The target is a bifunctional beta-D-glucosidase/beta-D-fucosidase from Actinomycetes, possibly just one domain of it, and the binder is a 119-residue nanobody. Residues are numbered sequentially along each chain, not by an antibody scheme.

Target sequence: MLAAATQRAGSDRYFAGNVIPFAAQDQFQEAQTLAHLAAKAAIKSRRADLPVGLSIAIADEVALPGGEARRDAKRAAAYDHWLRLAVADDFIGVQNYERIVHGPDGEVIPEGEVSGMGTVIEPGSLAGAVRYAFETAGVPVLVSEHGLQSDDDTQRAAFIPAALDALAAERAAGVPVLGYCHWTLMDNFEWIFGYGPKPGLFSVERATFERTAKPSAGVYAEYVRRA

Starting design: QVQLVESGGGLVQAGGTLKLSCAASGSISSLNTMAWYRQAPGKQRELVASILSDGSEIYADSVKGRFTISKDNAENTLYLRMNSLKPEDTAVYYCKAFRMSGFTIRHYWGQGTQVTVSS

Predicted structure:
Amino acid sequence: MLAAATQRAGSDRYFAGNVIPFAAQDQFQEAQTLAHLAAKAAIKSRRADLPVGLSIAIADEVALPGGEARRDAKRAAAYDHWLRLAVADDFIGVQNYERIVHGPDGEVIPEGEVSGMGTVIEPGSLAGAVRYAFETAGVPVLVSEHGLQSDDDTQRAAFIPAALDALAAERAAGVPVLGYCHWTLMDNFEWIFGYGPKPGLFSVERATFERTAKPSAGVYAEYVRRA
Amino acid sequence: QVQLVESGGGLVQAGGTLKLSCAASGSISSLNTMAWYRQAPGKQRELVASILSDGSEIYADSVKGRFTISKDNAENTLYLRMNSLKPEDTAVYYCKAFRMSGFTIRHYWGQGTQVTVSS
């Protein structure tokens, strides 16, 4: 359920940030394109050497035999305008949380461990989304958001190493990756999902604001030290 | 720094072949990526093919199997051989490179060369 993610920047001006009326999607796309170009020009006029890039939510779109046209149509509708706009940027930001599998008769839900948002946990989805963004835009990639929502932190603790190892393999193969920003440090308000999702490396007691590291915080810290 | 100049464009009939060249003013062996982009009238600029510093090649699906990217480090030149050309390949073709060191990114663009494929 990442259908709203490519529209987030436009939605942030009207709603809780991730819901856009279907009839207004072209208008939001045009307005956001103009806003990005204007913001980049303003930044570059003051700091010509400062890297500027747009960031998009992008699922790892995978096709089984016969699903290729569906995958390609999804990419064209959701991502390709933004990835082509990013050709003129210094980098493309990638926000990834899931893989979508396209079969000949529609989306396929693979077997596997399920996250707290009801999606199958696919650590390889980050590397796949990064590869597609680079193959389409041809500019360096910044992972601007990536993580796992789960009440069971053992899932996150296993997920982080698997996802980062797959990303490192893409980097070793020559994909230019600038960096990685994990979503997120602390359990927080997740827009239309409220406080129910638990994406944090730390839990937060809402009555006292006391923070407690989850085991996955240590796992992530080990990866940071190794980098 | 690095200046990029394209040549080899022109008018060709559908099914024909062209070879584009991109001459660099400096060494190309240290660049992270060299690539060809294209822009048709009224369309966004799009990646056509890319060659990484380790020699791996990436192609847009629309040109895969028809186009070949290559470079010659001794001549400081990037090439694009375009076979089985279609009217949809009509565009200005741009040579592009970048160098990345940490968060420092330097982009180099050519001026472009026109390719026109007649039906």
């Amino acid at each position: 359920m990442l259908a709203a993610a490519t529209q987030r920047a436009g939605s942030d001006r009207y709603f809780a940030g991730n819901v856009i009326p279907f009839a207004a999607q072209d208008q939001f796309q045009e307005a956001q394109t103009l806003a990005h170009l204007a913001a980049k020009a303003a930044i570059k006029s003051r700091r010509a050497d400062l890297p500027v890039g747009l960031s998009i939510a992008i699922a790892d779109e995978v096709a089984l035999p016969g699903g290729e046209a569906r995958r390609d149509a999804k990419r064209a509708a959701a991502y390709d305008h933004w990835l082509r706009l990013a050709v003129a940027d210094d980098f493309i930001g990638v926000q990834n949380y899931e893989r979508i599998v396209h079969g000949p008769d529609g989306e396929v839900i693979p077997e596997g461990e399920v996250s707290g948002m009801g999606t199958v946990i696919e650590p390889g989805s980050l590397a796949g989304a990064v590869r597609y963004a680079f193959e389409t835009a041809g500019v360096p990639v910044l992972v601007s958001e990536h993580g796992l929502q789960s009440d069971d932190d053992t899932q996150r603790a296993a997920f982080i190493p698997a996802a980062l190892d797959a990303l490192a393999a893409e980097r070793a193969a020559g994909v230019p990756v600038l960096g990685y920003c994990h979503w997120t440090l602390m359990d927080n308000f997740e827009w239309i999902f409220g406080y129910g999702p638990k994406p944090g490396l730390f839990s937060v007691e809402r009555a006292t604001f006391e923070r407690t590291a989850k085991p996955s915080a240590g796992v992530y810290a080990e990866y940071v030290r190794r980098a | 720094q690095v200046q990029l100049v394209e040549s080899g464009g022109g008018l060709v009939q559908a099914g024909g072949t062209l070879k584009l060249s991109c001459a660099a003013s400096g060494s190309i062996s240290s660049l992270n990526t060299m690539a060809w982009y294209r822009q048709a009238p009224g369309k966004q600029r799009e990646l056509v093919a890319s060659i990484l510093s380790d020699g791996s090649e990436i192609y847009a699906d629309s040109v895969k199997g028809r186009f070949t990217i290559s470079k010659d480090n001794a001549e400081n030149t990037l090439y694009l051989r375009m076979n089985s050309l279609k009217p949809e390949d009509t565009a200005v073709y741009y040579c592009k490179a970048f160098r990345m060191s940490g968060f420092t990114i330097r982009h180099y663009w050519g001026q472009g060369t026109q390719v026109t494929v007649s039906s």

The starting design sits against the target with its framework, CDR2 and CDR3. In the framework, Tyr37, Arg45 and Trp109 pack on the target's Val87, and Tyr37 hydrogen-bonds to the target backbone at Ala137 and Gly138. The binder's Gln44 hydrogen-bonds to the target's His81, and its Glu46 forms a salt bridge with the target's Arg84.

In CDR2, Leu52 and Ile58 lean on the target's helical Phe134. In CDR3, Phe98, Met100 and Ile105 cover a nonpolar patch of target loops around Pro140, Pro176 and Leu178, while His107 hydrogen-bonds to the backbone of the target's Asp90. All structures and outcomes here are computed predictions that no experiment has verified.

## Design 1: positions 54 and 98

The first design has glutamate in place of Asp54 in CDR2 and glutamine in place of Phe98 in CDR3. Modelled with the target, it is seemingly a far weaker binder, with no reliable pose. In the parent sequence, Asp54 only grazes the target's Ala173, whereas Phe98 packs on the target's Val139, Pro140 and Pro176. Putting a polar amide on that nonpolar patch is the likelier cause, though the substitutions are not separated.

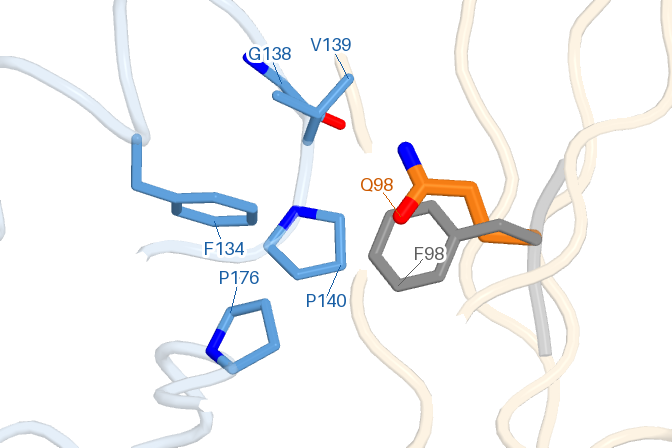
Glutamine in place of Phe98, laid onto the parent's pose near the target's Val139, Pro140 and Pro176, with the old side chain gray, the new one orange and target residues blue. Dashes in these pictures mark polar contacts in a single prediction; some don't hold up in repeat predictions, and the text doesn't count them.

## Design 2: positions 52, 98 and 105

With proline in place of Leu52, tryptophan in place of Phe98 and glutamate in place of Ile105, the binder is predicted to grip far less tightly, and the model cannot place it with confidence. Each substitution carries a risk. Proline constrains the CDR2 backbone, tryptophan may crowd the target's prolines, and glutamate brings negative charge to where Ile105 packs on the target's acidic Asp90 and nonpolar Pro140 and Leu178.

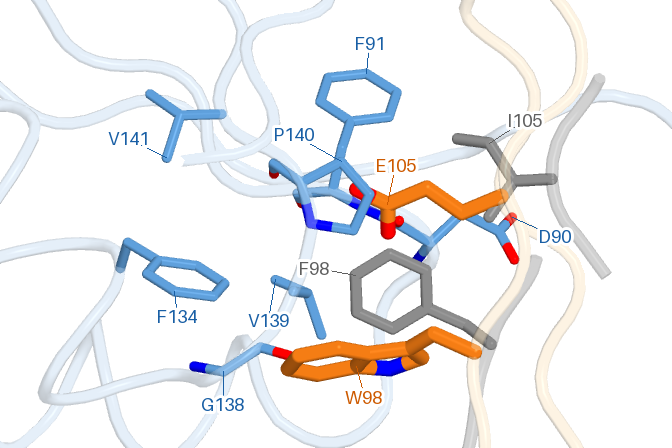
Glutamate in place of Ile105 and tryptophan in place of Phe98, laid onto the parent's pose near the target's Asp90, Pro140 and Phe134.

## Design 3: positions 56 and 100

Isoleucine in place of both Ser56 and Met100 is predicted to leave affinity about the same. Ile56 packs on the target's Ala173, which the serine only brushes. Ile100 keeps methionine's contacts with the target's Pro140 and Leu178 but loses Pro176, and the binder's Ile105 now reaches the target's Pro51. These gains and losses may cancel, and the parent sequence stays.

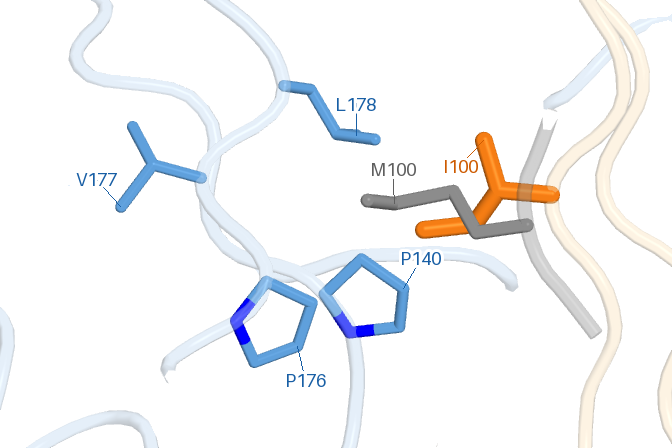
Isoleucine in place of Met100, beside the target's Pro140, Pro176 and Leu178.

## Design 4: position 56

The variant with isoleucine in place of Ser56 alone is modelled as a much weaker binder, with no dependable pose. Losing the serine's faint touch on the target's Ala173 does not explain this. Since the same substitution is tolerated alongside Ile100, that residue may offset its cost.

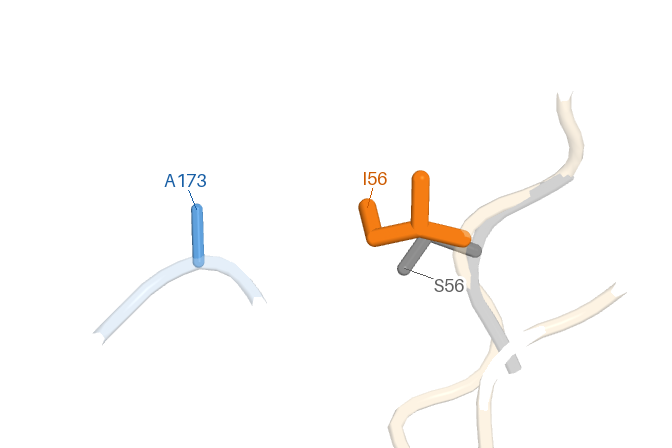
Isoleucine in place of Ser56, laid onto the parent's pose beside the target's Ala173.

## Design 5: position 52

With asparagine in place of Leu52, the binder is expected to hold the target far less tightly. Leucine packs on the target's Phe134 and Gly174, while asparagine merely skims Arg171 and Gly174, and the pose shifts. The binder's Leu47 and Ser56 find hydrogen bonds to the target backbone, but its Tyr37 loses both its backbone hydrogen bonds and its packing on the target's Val87. In this sequence, leucine's nonpolar contact appears to help hold the pose.

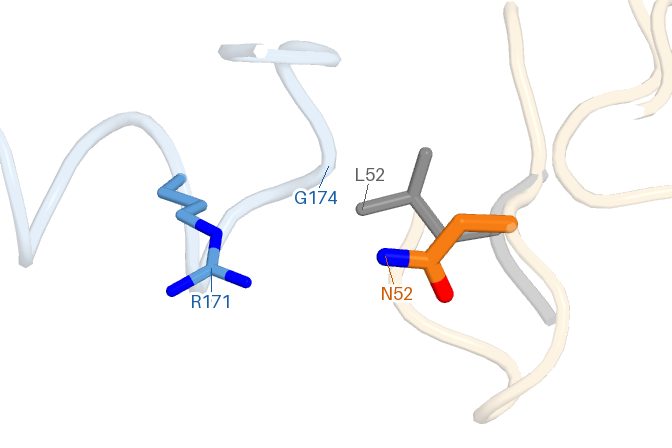
Asparagine in place of Leu52 near the target's Arg171 and Gly174, with the old binder laid onto the new pose.

## Design 6: positions 56 and 103

Proline in place of Ser56, together with tryptophan in place of Phe103, is predicted to lower affinity sharply, and no convincing pose emerges. Both original residues are peripheral, with Phe103 in CDR3 just brushing the target's Pro51, Leu142 and Leu178. Lost contacts therefore explain little. Proline may distort CDR2, or the larger ring may not fit.

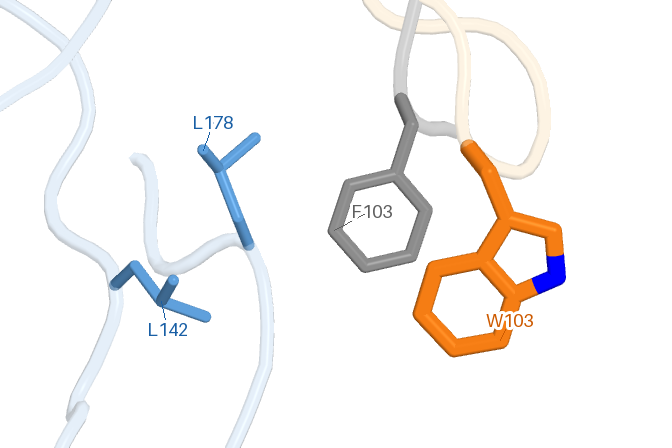
Tryptophan in place of Phe103, near the target's Leu142 and Leu178.

## Design 7: positions 98, 103 and 105

This design has tryptophan in place of Phe98, methionine in place of Phe103 and alanine in place of Ile105. In the model it seems a far weaker binder and lacks a reliable pose. Alanine is probably too short to replace isoleucine's packing on the target's Pro140 and Leu178, and tryptophan may again be too bulky. No single substitution can be blamed.

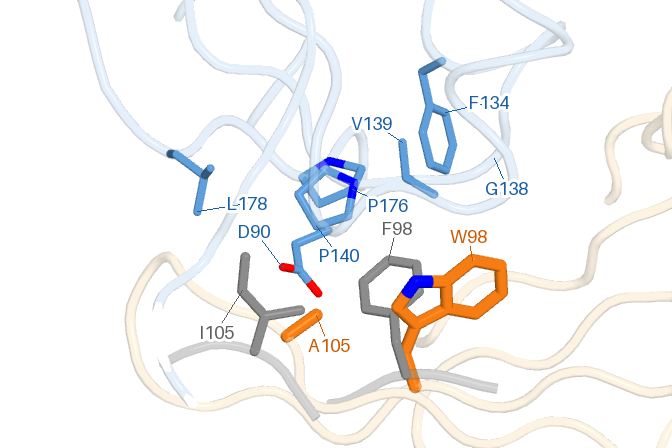
Tryptophan in place of Phe98 and alanine in place of Ile105, laid onto the parent's pose near the target's Pro140, Pro176 and Leu178.

## Design 8: positions 54, 56 and 58

With asparagine in place of Asp54, tyrosine in place of Ser56 and valine in place of Ile58, the binder is predicted to grip more tightly. Asp54 and Ser56 hardly touch the target, but Asn54 hydrogen-bonds to the backbone of its Ala173 and Tyr56 to its Glu135. Val58 still packs on the target's Glu135 but gives up Phe134.

The new hydrogen bonds plausibly account for the gain, since amide and hydroxyl donors suit backbone and carboxylate oxygens. The credit is shared, and all three substitutions enter the parent sequence.

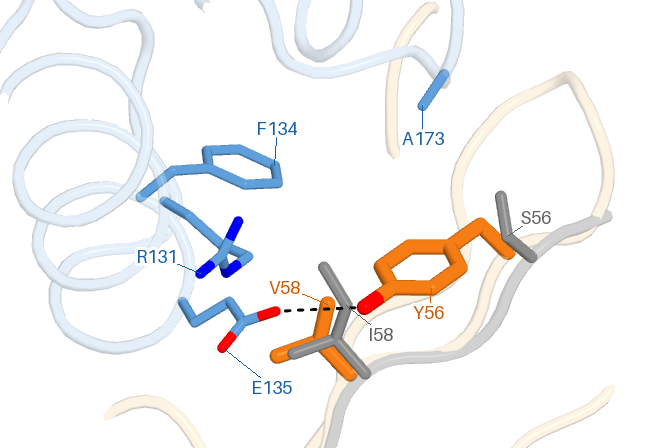
Valine in place of Ile58 and tyrosine in place of Ser56, beside the target's Phe134, Glu135 and Ala173.

## Design 9: position 96

Glycine in place of Lys96, at the base of CDR3, is predicted to lower affinity. Lysine lightly touches the target's Val87 and Val139, and glycine makes no lasting contact, although the binder's Ile105 picks up the target's Phe91. So small a change in contacts explains little, but glycine's flexibility may loosen the loop.

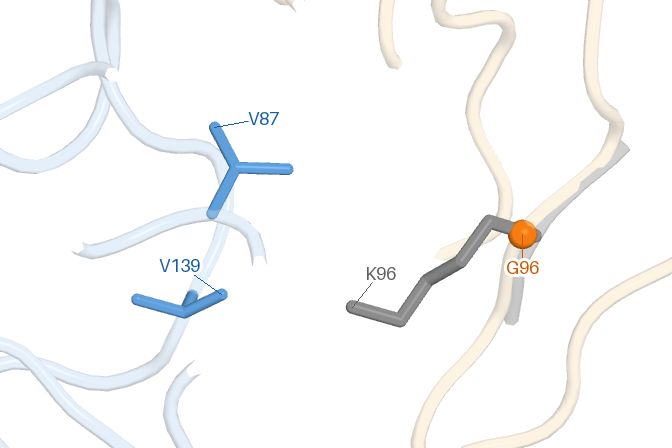
Glycine in place of Lys96, near the target's Val87 and Val139.

## Design 10: positions 98 and 103

The variant with tyrosine in place of Phe98 and tryptophan in place of Phe103 is modelled as a far weaker binder, without a trustworthy pose. Tyrosine adds a hydroxyl where phenylalanine meets the target's nonpolar Val139, Pro140 and Pro176, and burying it could be costly. Trp103 also appears in design 6, however, so either substitution may be responsible.

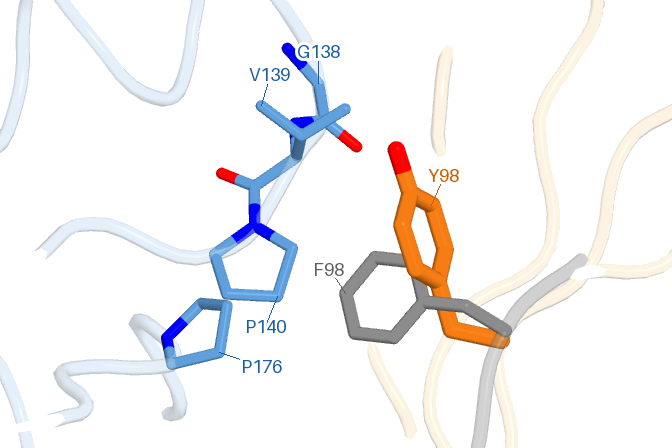
Tyrosine in place of Phe98, laid onto the parent's pose near the target's Val139, Pro140 and Pro176.

## Design 11: position 52

With asparagine in place of Leu52, now on the parent sequence from design 8, the binder is expected to grip more tightly. Asn52 gives up leucine's contact with the target's Phe134, but packs on Gly174 and hydrogen-bonds to its backbone. The binder's Tyr56 gains packing on the target's Phe134, Ala173 and Gly174.

This reverses the result of design 5, and only positions 54, 56 and 58 differ between the two. Tyr56 probably takes over leucine's nonpolar role, letting a polar residue pay off at 52. Asn52 is carried forward.

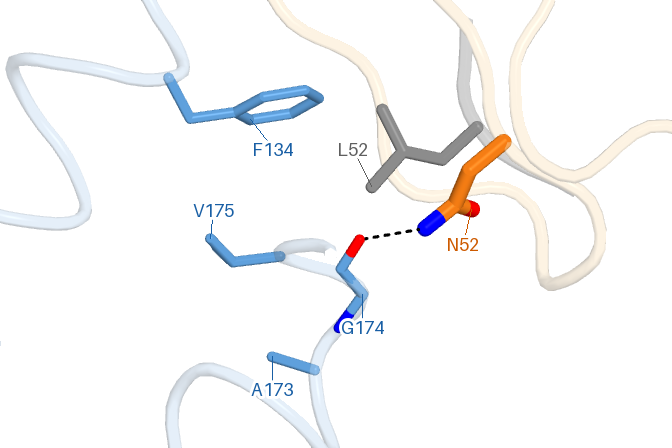
Asparagine in place of Leu52, beside the target's Phe134, Ala173 and Gly174.

## Design 12: positions 100 and 104

Isoleucine in place of both Met100 and Thr104 is predicted to enhance affinity. As in design 3, Ile100 packs on the target's Pro140 and Leu178 without reaching Pro176, and the binder's Ile105 gains the target's Pro51. Neither residue at 104 makes steady contact, and Tyr56 loses its hydrogen bond to the target's Glu135.

The contacts do not clearly explain the gain, though the less flexible isoleucine at 100 may help settle CDR3. Both substitutions join the parent sequence.

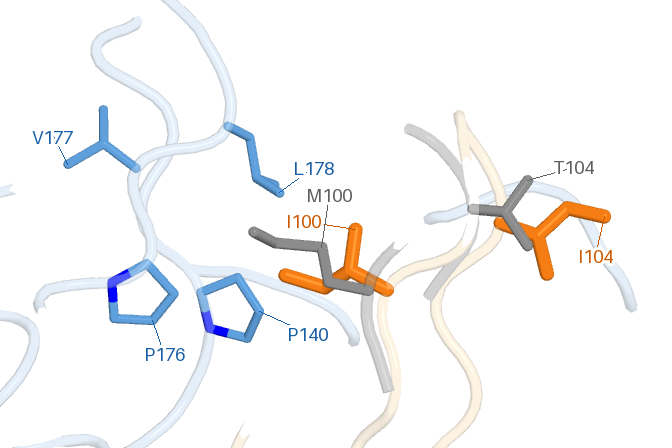
Isoleucine in place of Met100 and Thr104, with the target's Pro140, Pro176 and Leu178.

## Design 13: positions 98, 100 and 103

With methionine in place of Phe98 and valine in place of both Ile100 and Phe103, the modelled binder is seemingly far weaker. Met98 keeps the target's Pro140 but loses Pro176. Val100 no longer holds the target's Pro140 or Leu178, and Val103, like phenylalanine, only grazes its Pro51. Together, the smaller side chains appear to leave the nonpolar patch underfilled.

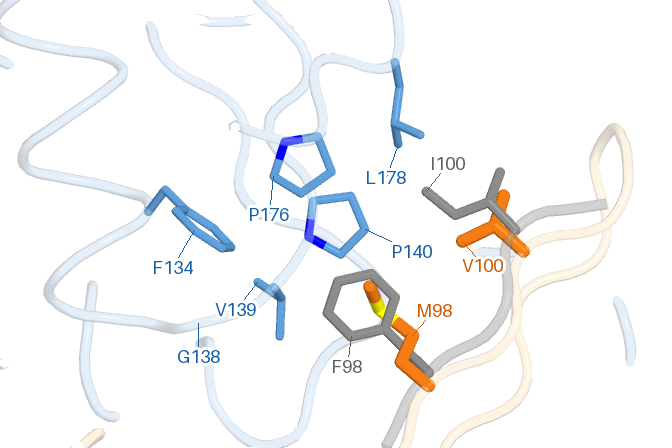
Methionine in place of Phe98 and valine in place of Ile100, near the target's Pro140, Pro176 and Leu178.

## Design 14: positions 56 and 107

With valine in place of Tyr56 and arginine in place of His107, the predicted grip is far looser and the pose is uncertain. Valine probably cannot match tyrosine's spread across the target's Phe134, Ala173, Gly174 and Val175. Arginine might seem suited to the target's Asp90, but histidine packs on that residue and bonds to its backbone, a fit that a longer side chain may miss. Either change could account for the drop.

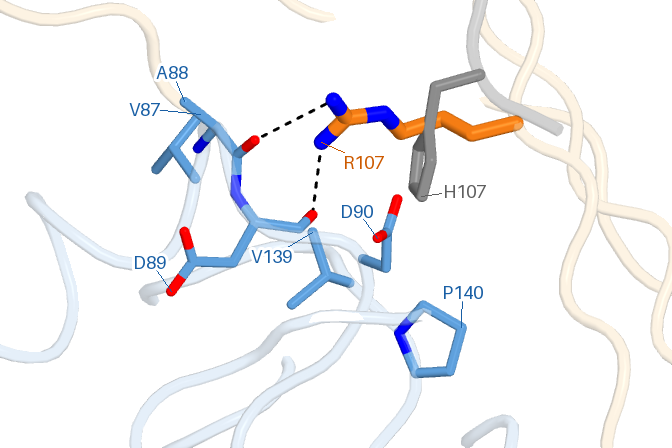
Arginine in place of His107, near the target's Asp89, Asp90 and Pro140.

## What the target favors

The best is design 12, with a confidently modelled interface and far stronger predicted binding than the starting design. It carries Asn52, Asn54, Tyr56, Val58, Ile100 and Ile104.

Final design: QVQLVESGGGLVQAGGTLKLSCAASGSISSLNTMAWYRQAPGKQRELVASINSNGYEVYADSVKGRFTISKDNAENTLYLRMNSLKPEDTAVYYCKAFRISGFIIRHYWGQGTQVTVSS

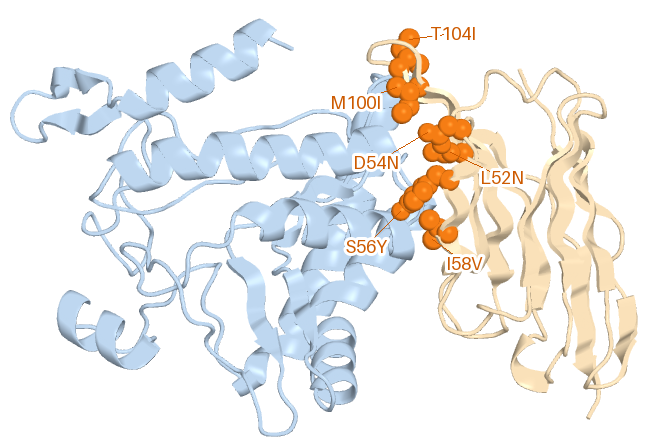
The whole final complex, with the target pale blue, the binder pale orange and the side chains that differ from the start as orange spheres.

In CDR3, the predictions favor well-fitted nonpolar side chains over the target's Pro140, Pro176 and Leu178: phenylalanine at 98 and isoleucine at 100 and 105. His107 complements them at the target's Asp90. Every design that replaces Phe98, Phe103 or Ile105 fares far worse, though always with other substitutions present.

In CDR2, they favor tyrosine at 56 across the target's Phe134 and Ala173 to Val175, with Val58 on the target's Phe134 and Glu135 and Asn52 bonding to the backbone of its Gly174. Asn52 helps only in the company of Asn54, Tyr56 and Val58; on the starting CDR2, leucine is preferred.

The framework contacts are untested by substitution but persist, with Tyr37 and Trp109 on the target's Val87, Gln44 at its His81 and Glu46 paired with its Arg84. The predictions argue against glycine at 96 and, less certainly, against proline in CDR2, tryptophan at 98 or 103, and polar, charged or undersized side chains over the target's nonpolar patch.